Antibody Fv variants against a Dyadobacter DUF1579 domain-containing protein

Target, a DUF1579 domain-containing protein from Dyadobacter: MEKTPELHLLNRLAGKWKTTGKLGKEATTNNIEGTDTYEWIPGGFFLLHTVDVIMDGERKQSIEVIGYDLLSGTYPMHFYDDIGESGGMSGSFDGDKWTISSPEMRFHGAFTQNDQVLSGTWERYVGSSWRYLMDIRLEKMQ

Starting Fv, numbered sequentially along each chain: VH: QVQLVQSGAEVKKPGASVKVSCKASGYMVATFEMHWVRQAPGQGLEWMGYIDFLDGEAKYNEKFKGKATMTSDTSASTAYMELSSLRSDDTAVYYCARARLLIGGTFAYWGQGTTVTVSS VL: DIVMTQSPSTLSASVGDRVTITCKASQSISTKLAWYQQKPGKAPKLLISDASTLQSGVPSRFSGSGSGTEFTLTISSLQPDDFATYFCQQAYSQTLTFGQGTKLEIK

Here is the predicted structure of the unmutated complex.
Amino acid sequence: MEKTPELHLLNRLAGKWKTTGKLGKEATTNNIEGTDTYEWIPGGFFLLHTVDVIMDGERKQSIEVIGYDLLSGTYPMHFYDDIGESGGMSGSFDGDKWTISSPEMRFHGAFTQNDQVLSGTWERYVGSSWRYLMDIRLEKMQ
Amino acid sequence: QVQLVQSGAEVKKPGASVKVSCKASGYMVATFEMHWVRQAPGQGLEWMGYIDFLDGEAKYNEKFKGKATMTSDTSASTAYMELSSLRSDDTAVYYCARARLLIGGTFAYWGQGTTVTVSS
Amino acid sequence: DIVMTQSPSTLSASVGDRVTITCKASQSISTKLAWYQQKPGKAPKLLISDASTLQSGVPSRFSGSGSGTEFTLTISSLQPDDFATYFCQQAYSQTLTFGQGTKLEIK
Repeated sequence: MEKTPELHLLNRLAGKWKTTGKLGKEATTNNIEGTDTYEWIPGGFFLLHTVDVIMDGERKQSIEVIGYDLLSGTYPMHFYDDIGESGGMSGSFDGDKWTISSPEMRFHGAFTQNDQVLSGTWERYVGSSWRYLMDIRLEKMQ
Repeated sequence: QVQLVQSGAEVKKPGASVKVSCKASGYMVATFEMHWVRQAPGQGLEWMGYIDFLDGEAKYNEKFKGKATMTSDTSASTAYMELSSLRSDDTAVYYCARARLLIGGTFAYWGQGTTVTVSS
Repeated sequence: DIVMTQSPSTLSASVGDRVTITCKASQSISTKLAWYQQKPGKAPKLLISDASTLQSGVPSRFSGSGSGTEFTLTISSLQPDDFATYFCQQAYSQTLTFGQGTKLEIK
């Protein structure tokens, strides 16, 4: 397999990030804190995303593997969480926008500050409509 | 491990009300809604609606509007369903249920059920 | 409301039989269909989501198929543990609805 320029765009995510955020529309202070870490798997075809956060007092840990699919032009993502659930999602880049899509969850995010900040909003599909879930801000650690 | 534990059986007279609880554990309740499903004796399953732990918003099957009131207490990880003006045809087992992640509306986790019996 | 109609209402079969239960929706629901098994006095157990996706821990003798308005649940070789009531359920609309159930009995 050849490594494409689109695969290399995942480098924008690579690294360790300090995570903050707000769960729920009425939150006035951050109630999400922790880290998100993206590391290349040996070979350089897949990015391993490790989540380690506390959301409203509850620890959440999960992993996610991200690649690039040439046929669809998207970034397939497979996650495995700490309660035994797993699933697939799809990422896409549009300039500085980073979007993650699935039938029941979606993320609309953007890179700012020369890729030192990634921030956006998660929504869930409930009762035939998309509903706000949380705001997330990732700040690159160095 | 996800667990849903419901309050015990209730026997009520017509005209009374009943409040059933469902305590959730093993996951972050604020990220999921809690659904309620009833089953009358010898009958099939009926979806009643849900309560969203995140914002406290409920959505009801039209059939149960005015009969059921769904609420939650996120700090106690507990959902409640109250039935008012009970009639004998409200006799049923009432289940709480949570959908599987990313597959909404399909219930992978169920409480043990709460039997509500309405008799004079 | 989307009406879900199961057939047959009761099915008698022997251990080792191949059985098929059908579920028809009153309008297209794409693949948004689940199958549940329920034994007396117990909560329903999810077997299949999205018409054909087998849930973890469910024996491979269970399978589901279909899209649009017609769906099937198949048990390839019936085991004693499989005698129960089976429900389909659509997850397409805002108001979720179940089929009336199919009771699978020992012959």

All structures and binding outcomes described here are computed predictions, and none comes from an assay.

(1) The first design combines VH p.Tyr50Gln and VH p.Leu101Lys. In the starting Fv, VH Tyr50 (CDR-H2) rests on target Val126, while VH Leu101 (CDR-H3) lies against target Phe79 and Glu85, its backbone hydrogen-bonded to the latter. The pair is inferior by the score, so the starting Fv remains the working design. The variant cannot be placed on the target with confidence. Polar side chains may suit these partly hydrophobic sites poorly, but the effects of the two changes cannot be separated.

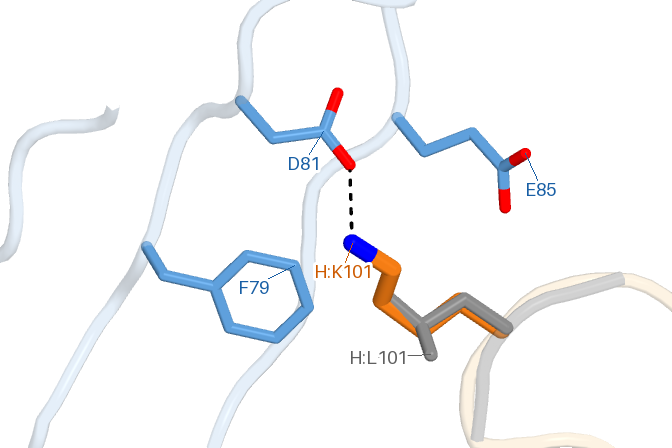
VH p.Leu101Lys beside target Phe79, Asp81 and Glu85, with the old side chain gray, the new one orange and target residues blue. Here and below, any dashes link polar atoms that lie close in one sampled model; some don't hold up in repeat predictions, and the text doesn't count them.

(2) VH p.Met28Ile alters a CDR-H1 residue that contacts target Met55 and Glu58. Predicted affinity increases greatly, and this becomes the working design. VH Ile28 keeps both neighbors and also reaches target Lys60, while VH Tyr50 gains a hydrogen bond to the backbone of target Gly127. The branched, less flexible isoleucine may seat the loop more firmly.

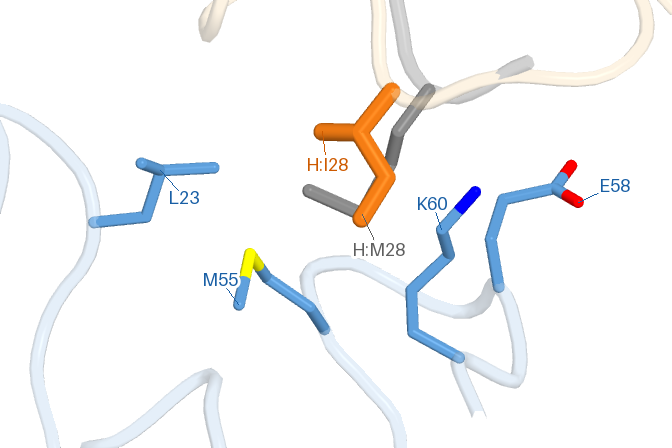
VH p.Met28Ile with target Leu23, Met55, Glu58 and Lys60.

(3) VH p.Thr31Ser is paired with VH p.Arg100Lys. VH Thr31 (CDR-H1) sits against target Leu133, and VH Arg100 (CDR-H3) hydrogen-bonds to the backbone of target Ser86. The modelled interaction gets weaker, and neither change is kept. The serine only grazes target Arg124 and Leu133, the lysine finds no stable partner, and VH Leu101 loses its backbone hydrogen bond to target Glu85. Though conservative, the changes remove a methyl and a guanidinium group, and either loss could be responsible.

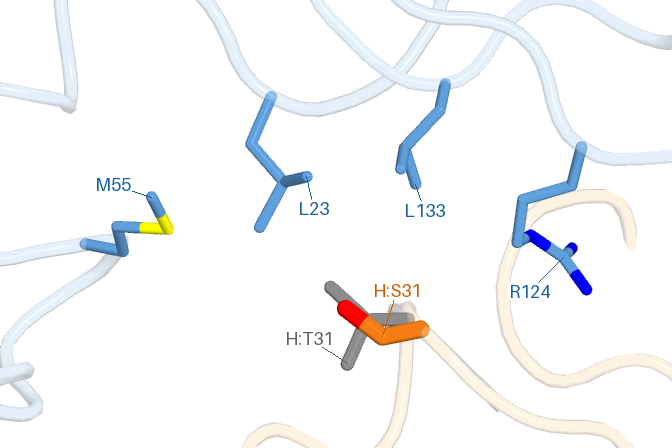
VH p.Thr31Ser with target Leu23, Met55, Arg124 and Leu133.

(4) VH p.Tyr27Phe removes the hydroxyl from a CDR-H1 residue in marginal contact with target Ile83. Predicted affinity is essentially unchanged, and the working design stands. VH Phe27 has no persistent target contact, although VH Thr31 now meets target Leu23. The hydroxyl probably contributes little at this peripheral site.

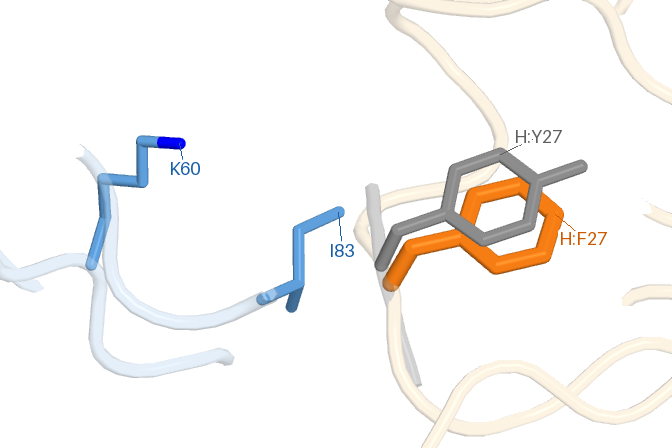
VH p.Tyr27Phe with target Lys60 and Ile83.

(5) VH p.Tyr50Asp replaces the CDR-H2 tyrosine that lies on target Val126 and hydrogen-bonds to the Gly127 backbone. The change is expected to reduce affinity and is set aside. VH Asp50 makes no lasting contact with the target, probably because it lacks the reach and nonpolar surface of the aromatic side chain.

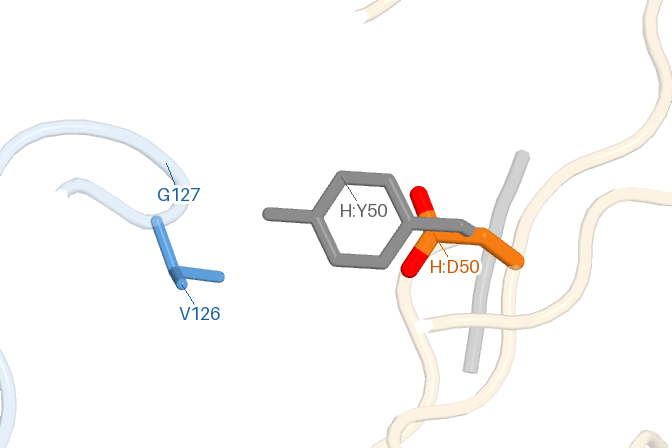
VH p.Tyr50Asp with target Val126 and Gly127.

(6) VH p.Glu33Trp exchanges a CDR-H1 glutamate that forms a salt bridge with target Arg124. By the score, the result is far inferior to the working design, which is retained. No reliable binding mode emerges, so contacts cannot explain the drop. The charge pair is necessarily lost, but the greater problem may be fitting a bulky indole into this part of the interface.

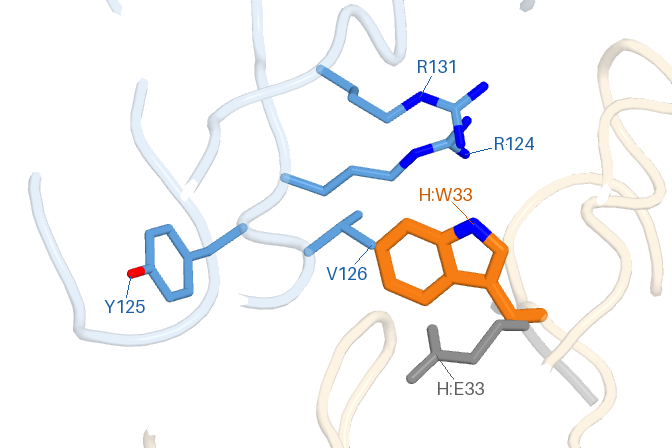
VH p.Glu33Trp with target Arg124, Tyr125, Val126 and Arg131.

(7) VH p.Leu54Thr shortens a CDR-H2 side chain that touches target Gly24 and Leu133. The modelled interaction is about as strong as before, and leucine stays. VH Thr54 remains against target Leu133 and hydrogen-bonds to Arg124, while VH Thr31 picks up target Leu23. These gains plausibly offset the lost contact with target Gly24.

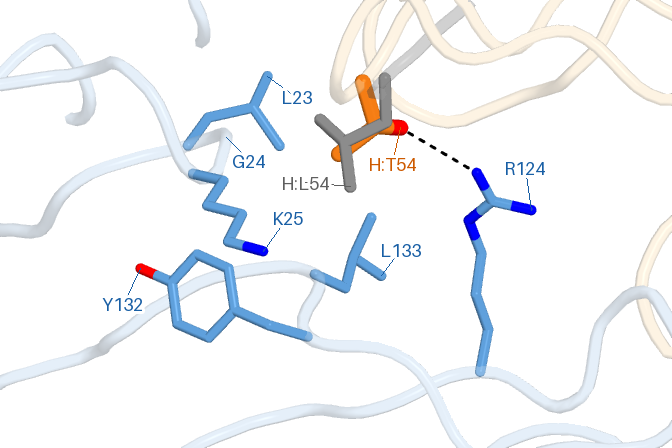
VH p.Leu54Thr with target Leu23, Gly24, Arg124 and Leu133.

(8) VH p.Tyr50Lys puts a positive charge where tyrosine engages target Val126 and the Gly127 backbone. Predicted affinity decreases, and the working design keeps tyrosine. VH Lys50 holds no stable contact, and the salt bridge between VH Glu33 and target Arg124 disappears. Contact with target Leu23 passes from VH Ala30 to VH Ile28. New hydrogen bonds link the VH Ala30 backbone to target Arg124 and VH Tyr109 to the backbone of target Ile83, but evidently do not compensate. Since both an acid and a base fare worse here, loss of the tyrosine's contacts is a likelier cause than charge.

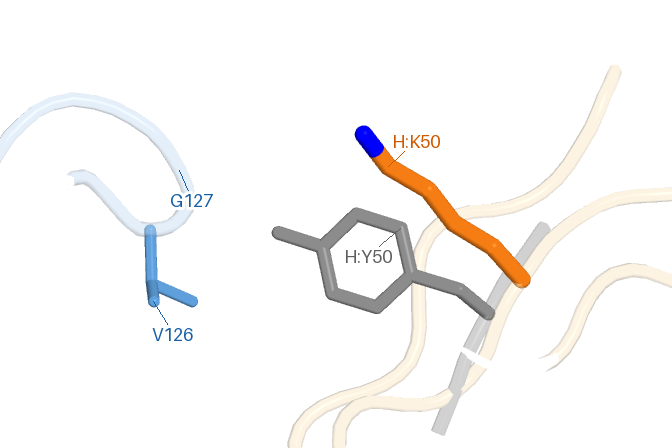
VH p.Tyr50Lys with target Val126 and Gly127.

(9) VH p.Ala30Arg lengthens a small CDR-H1 residue that abuts target Leu23. The modelled interaction gets much stronger, and the change enters the working design. VH Arg30 stays against target Leu23, hydrogen-bonds to its backbone and forms a salt bridge with Asp56 in a target loop. VH Thr31 also meets target Leu23, while VH Leu101 loses its packing against target Glu85. The gain probably arises because arginine reaches an acidic partner while preserving the contact that alanine makes.

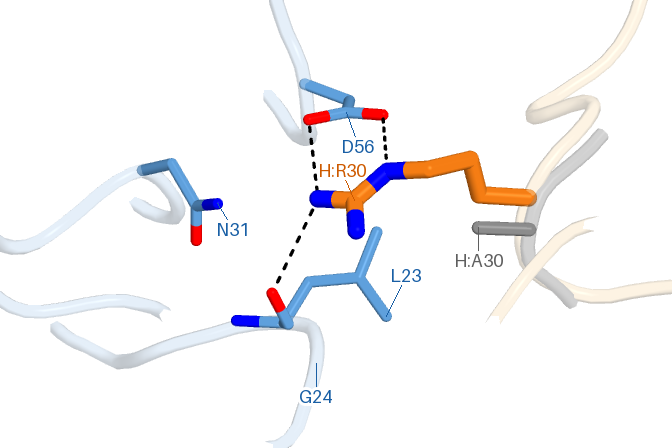
VH p.Ala30Arg with target Leu23, Gly24, Asn31 and Asp56.

(10) VH p.Thr31Leu enlarges the CDR-H1 residue now lying against target Leu23 and Leu133. The variant is comparable by the score and is not adopted. VH Leu31 keeps target Leu133 but trades Leu23 for Met55. Elsewhere, VH Ile28 gains contact with target Lys60, and VH Leu102 parts from target Gly87. Exchanging one hydrophobic neighbor for another appears to bring no net benefit.

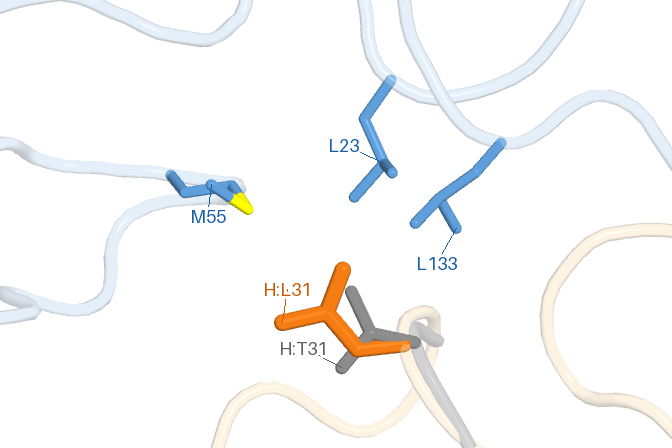
VH p.Thr31Leu with target Leu23, Met55 and Leu133.

(11) VH p.Glu33Val is combined with VL p.Gln94Tyr. VH Glu33 pairs with target Arg124, and VL Gln94 (CDR-L3) hydrogen-bonds to target Ser128. Together the changes are expected to enhance affinity, and both are carried forward. VH Val33 rests on target Val126 and VL Tyr94 on target Gly127. VH Tyr50 also settles against target Gly127, and VH Leu54 against target Arg124. Closer packing around this strand and loop seems to outweigh the lost polar bonds, although neither change can be credited alone.

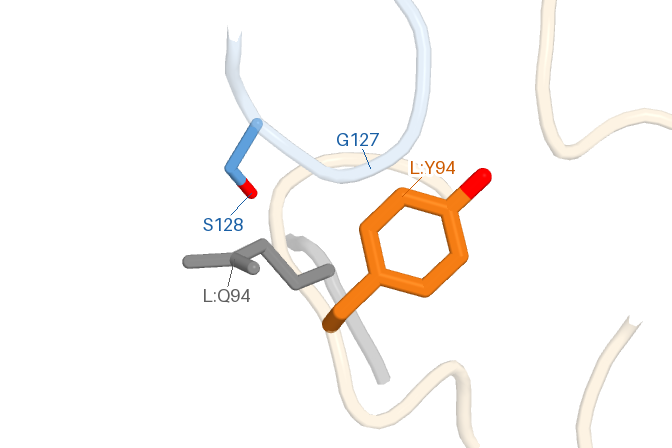
VL p.Gln94Tyr with target Gly127 and Ser128.

(12) VH p.Asp52Gln neutralizes a CDR-H2 residue that forms salt bridges with target Arg124 and Arg131. Predicted affinity decreases, so aspartate is retained. VH Gln52 merely brushes target Val126 and Arg131, and target Arg124 now lies against VH Phe32 instead of VH Leu54. A neutral amide presumably cannot replace a carboxylate between these arginines.

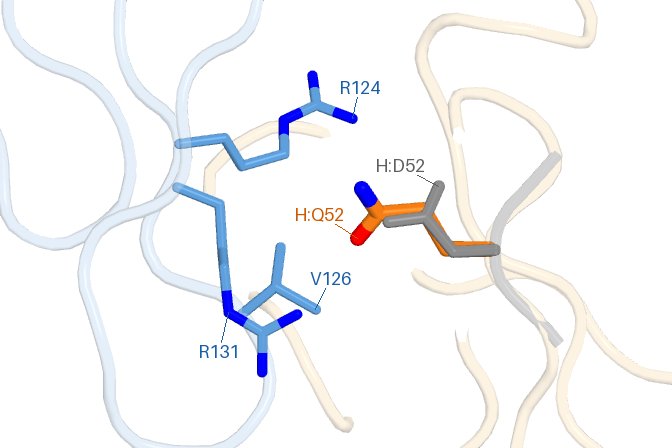
VH p.Asp52Gln with target Arg124, Val126 and Arg131.

(13) VH p.Thr31Leu recurs in the updated working design, where the threonine contacts target Leu23 and Leu133 and its backbone hydrogen-bonds to target Arg124. No appreciable shift in affinity is predicted, and threonine stays. VH Leu31 preserves these interactions and adds target Met55. VH Arg30 gains a salt bridge with target Glu26, but VH Lys59 approaches the similarly charged target Arg131. The effects may cancel, or the site may simply accept either side chain.

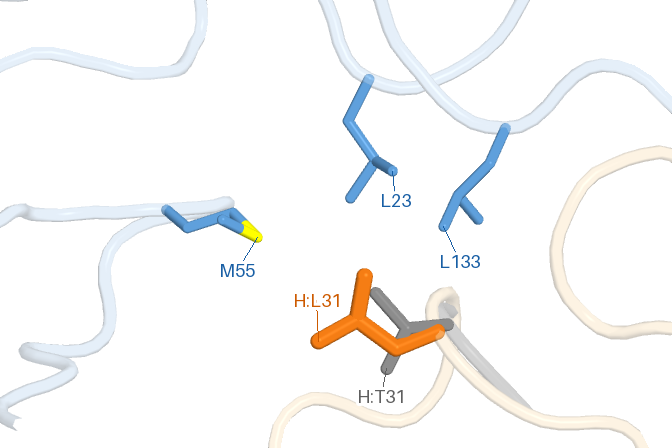
VH p.Thr31Leu beside target Leu23, Met55 and Leu133.

(14) VH p.Arg30Leu accompanies VH p.Gly104Asp. VH Arg30 bonds to target Asp56 and the Leu23 backbone, while the backbone of VH Gly104 (CDR-H3) hydrogen-bonds to target Glu104. The modelled interaction gets weaker, and both changes are dropped. VH Leu30 touches target Leu23 and Asp56 without polar bonds. VH Asp104 keeps its backbone bond, contacts target Val126 and hydrogen-bonds to the Gly127 backbone, but brings its negative charge close to target Glu104. Nearby, VH Leu101 regains packing against target Glu85, the VH Ile103 backbone bonds to target Glu104, and VH Leu102 leaves target Ser102. The lost arginine bonds, the charge repulsion or both could account for the decline.

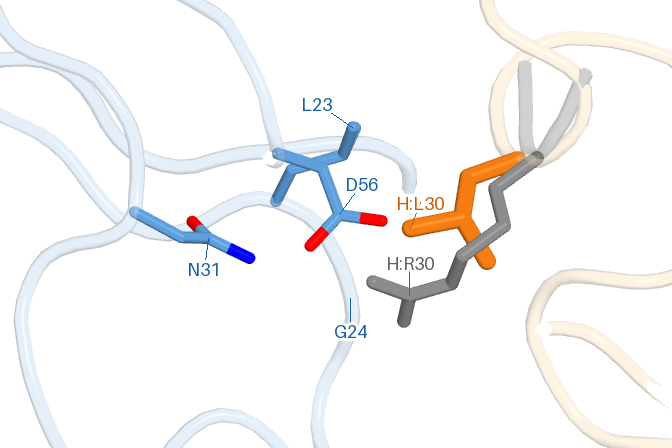
VH p.Arg30Leu with target Leu23, Gly24, Asn31 and Asp56.

Design 11 is the best overall, carrying VH p.Met28Ile, VH p.Ala30Arg, VH p.Glu33Val and VL p.Gln94Tyr. It is far superior to the starting Fv by the score, and its interface is predicted with confidence.

Final Fv: VH: QVQLVQSGAEVKKPGASVKVSCKASGYIVRTFVMHWVRQAPGQGLEWMGYIDFLDGEAKYNEKFKGKATMTSDTSASTAYMELSSLRSDDTAVYYCARARLLIGGTFAYWGQGTTVTVSS VL: DIVMTQSPSTLSASVGDRVTITCKASQSISTKLAWYQQKPGKAPKLLISDASTLQSGVPSRFSGSGSGTEFTLTISSLQPDDFATYFCQQAYSYTLTFGQGTKLEIK

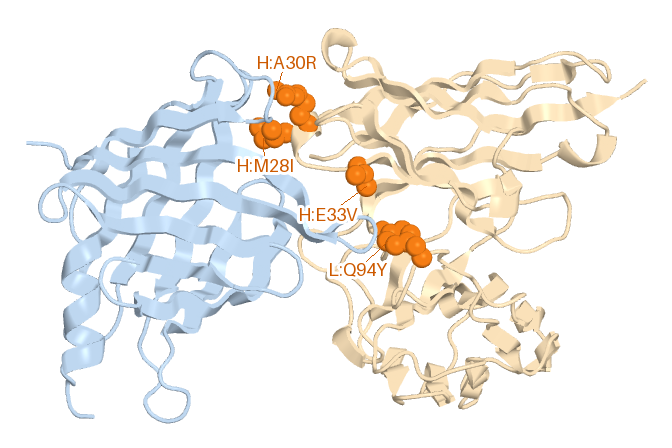
The whole final complex, with the target pale blue, the Fv pale orange and side chains that differ from the start as orange spheres.

The predictions favor a VH-dominated interface that combines hydrophobic packing with matched charges. The clearest gains come from isoleucine at VH 28, against target Met55 and Glu58, and arginine at VH 30, reaching target Asp56 and the Leu23 backbone. Around target Val126 and Gly127, they favor tyrosine at VH 50 and, as a jointly tested pair, valine at VH 33 with tyrosine at VL 94. Aspartate is preferred at VH 52, facing target Arg124 and Arg131. VH 31 and VH 54, beside target Leu133, accept threonine or leucine.

In the model, VH Leu101 and Leu102 together cover target Phe79, Met89 and Met105, and VH Arg100 bonds to the backbone of target Ser86. VH Arg98 and Tyr109 hold target Glu85, and VH Asp55 pairs with target Arg131, although none of these antibody positions is varied alone. The predictions argue against tryptophan at VH 33, aspartate or lysine at VH 50, and loss of the acid at VH 52. Less certainly, because each is seen only in a paired change, they also disfavor leucine at VH 30, serine at VH 31, glutamine at VH 50, lysine at VH 100 or VH 101, and an acid at VH 104 next to target Glu104.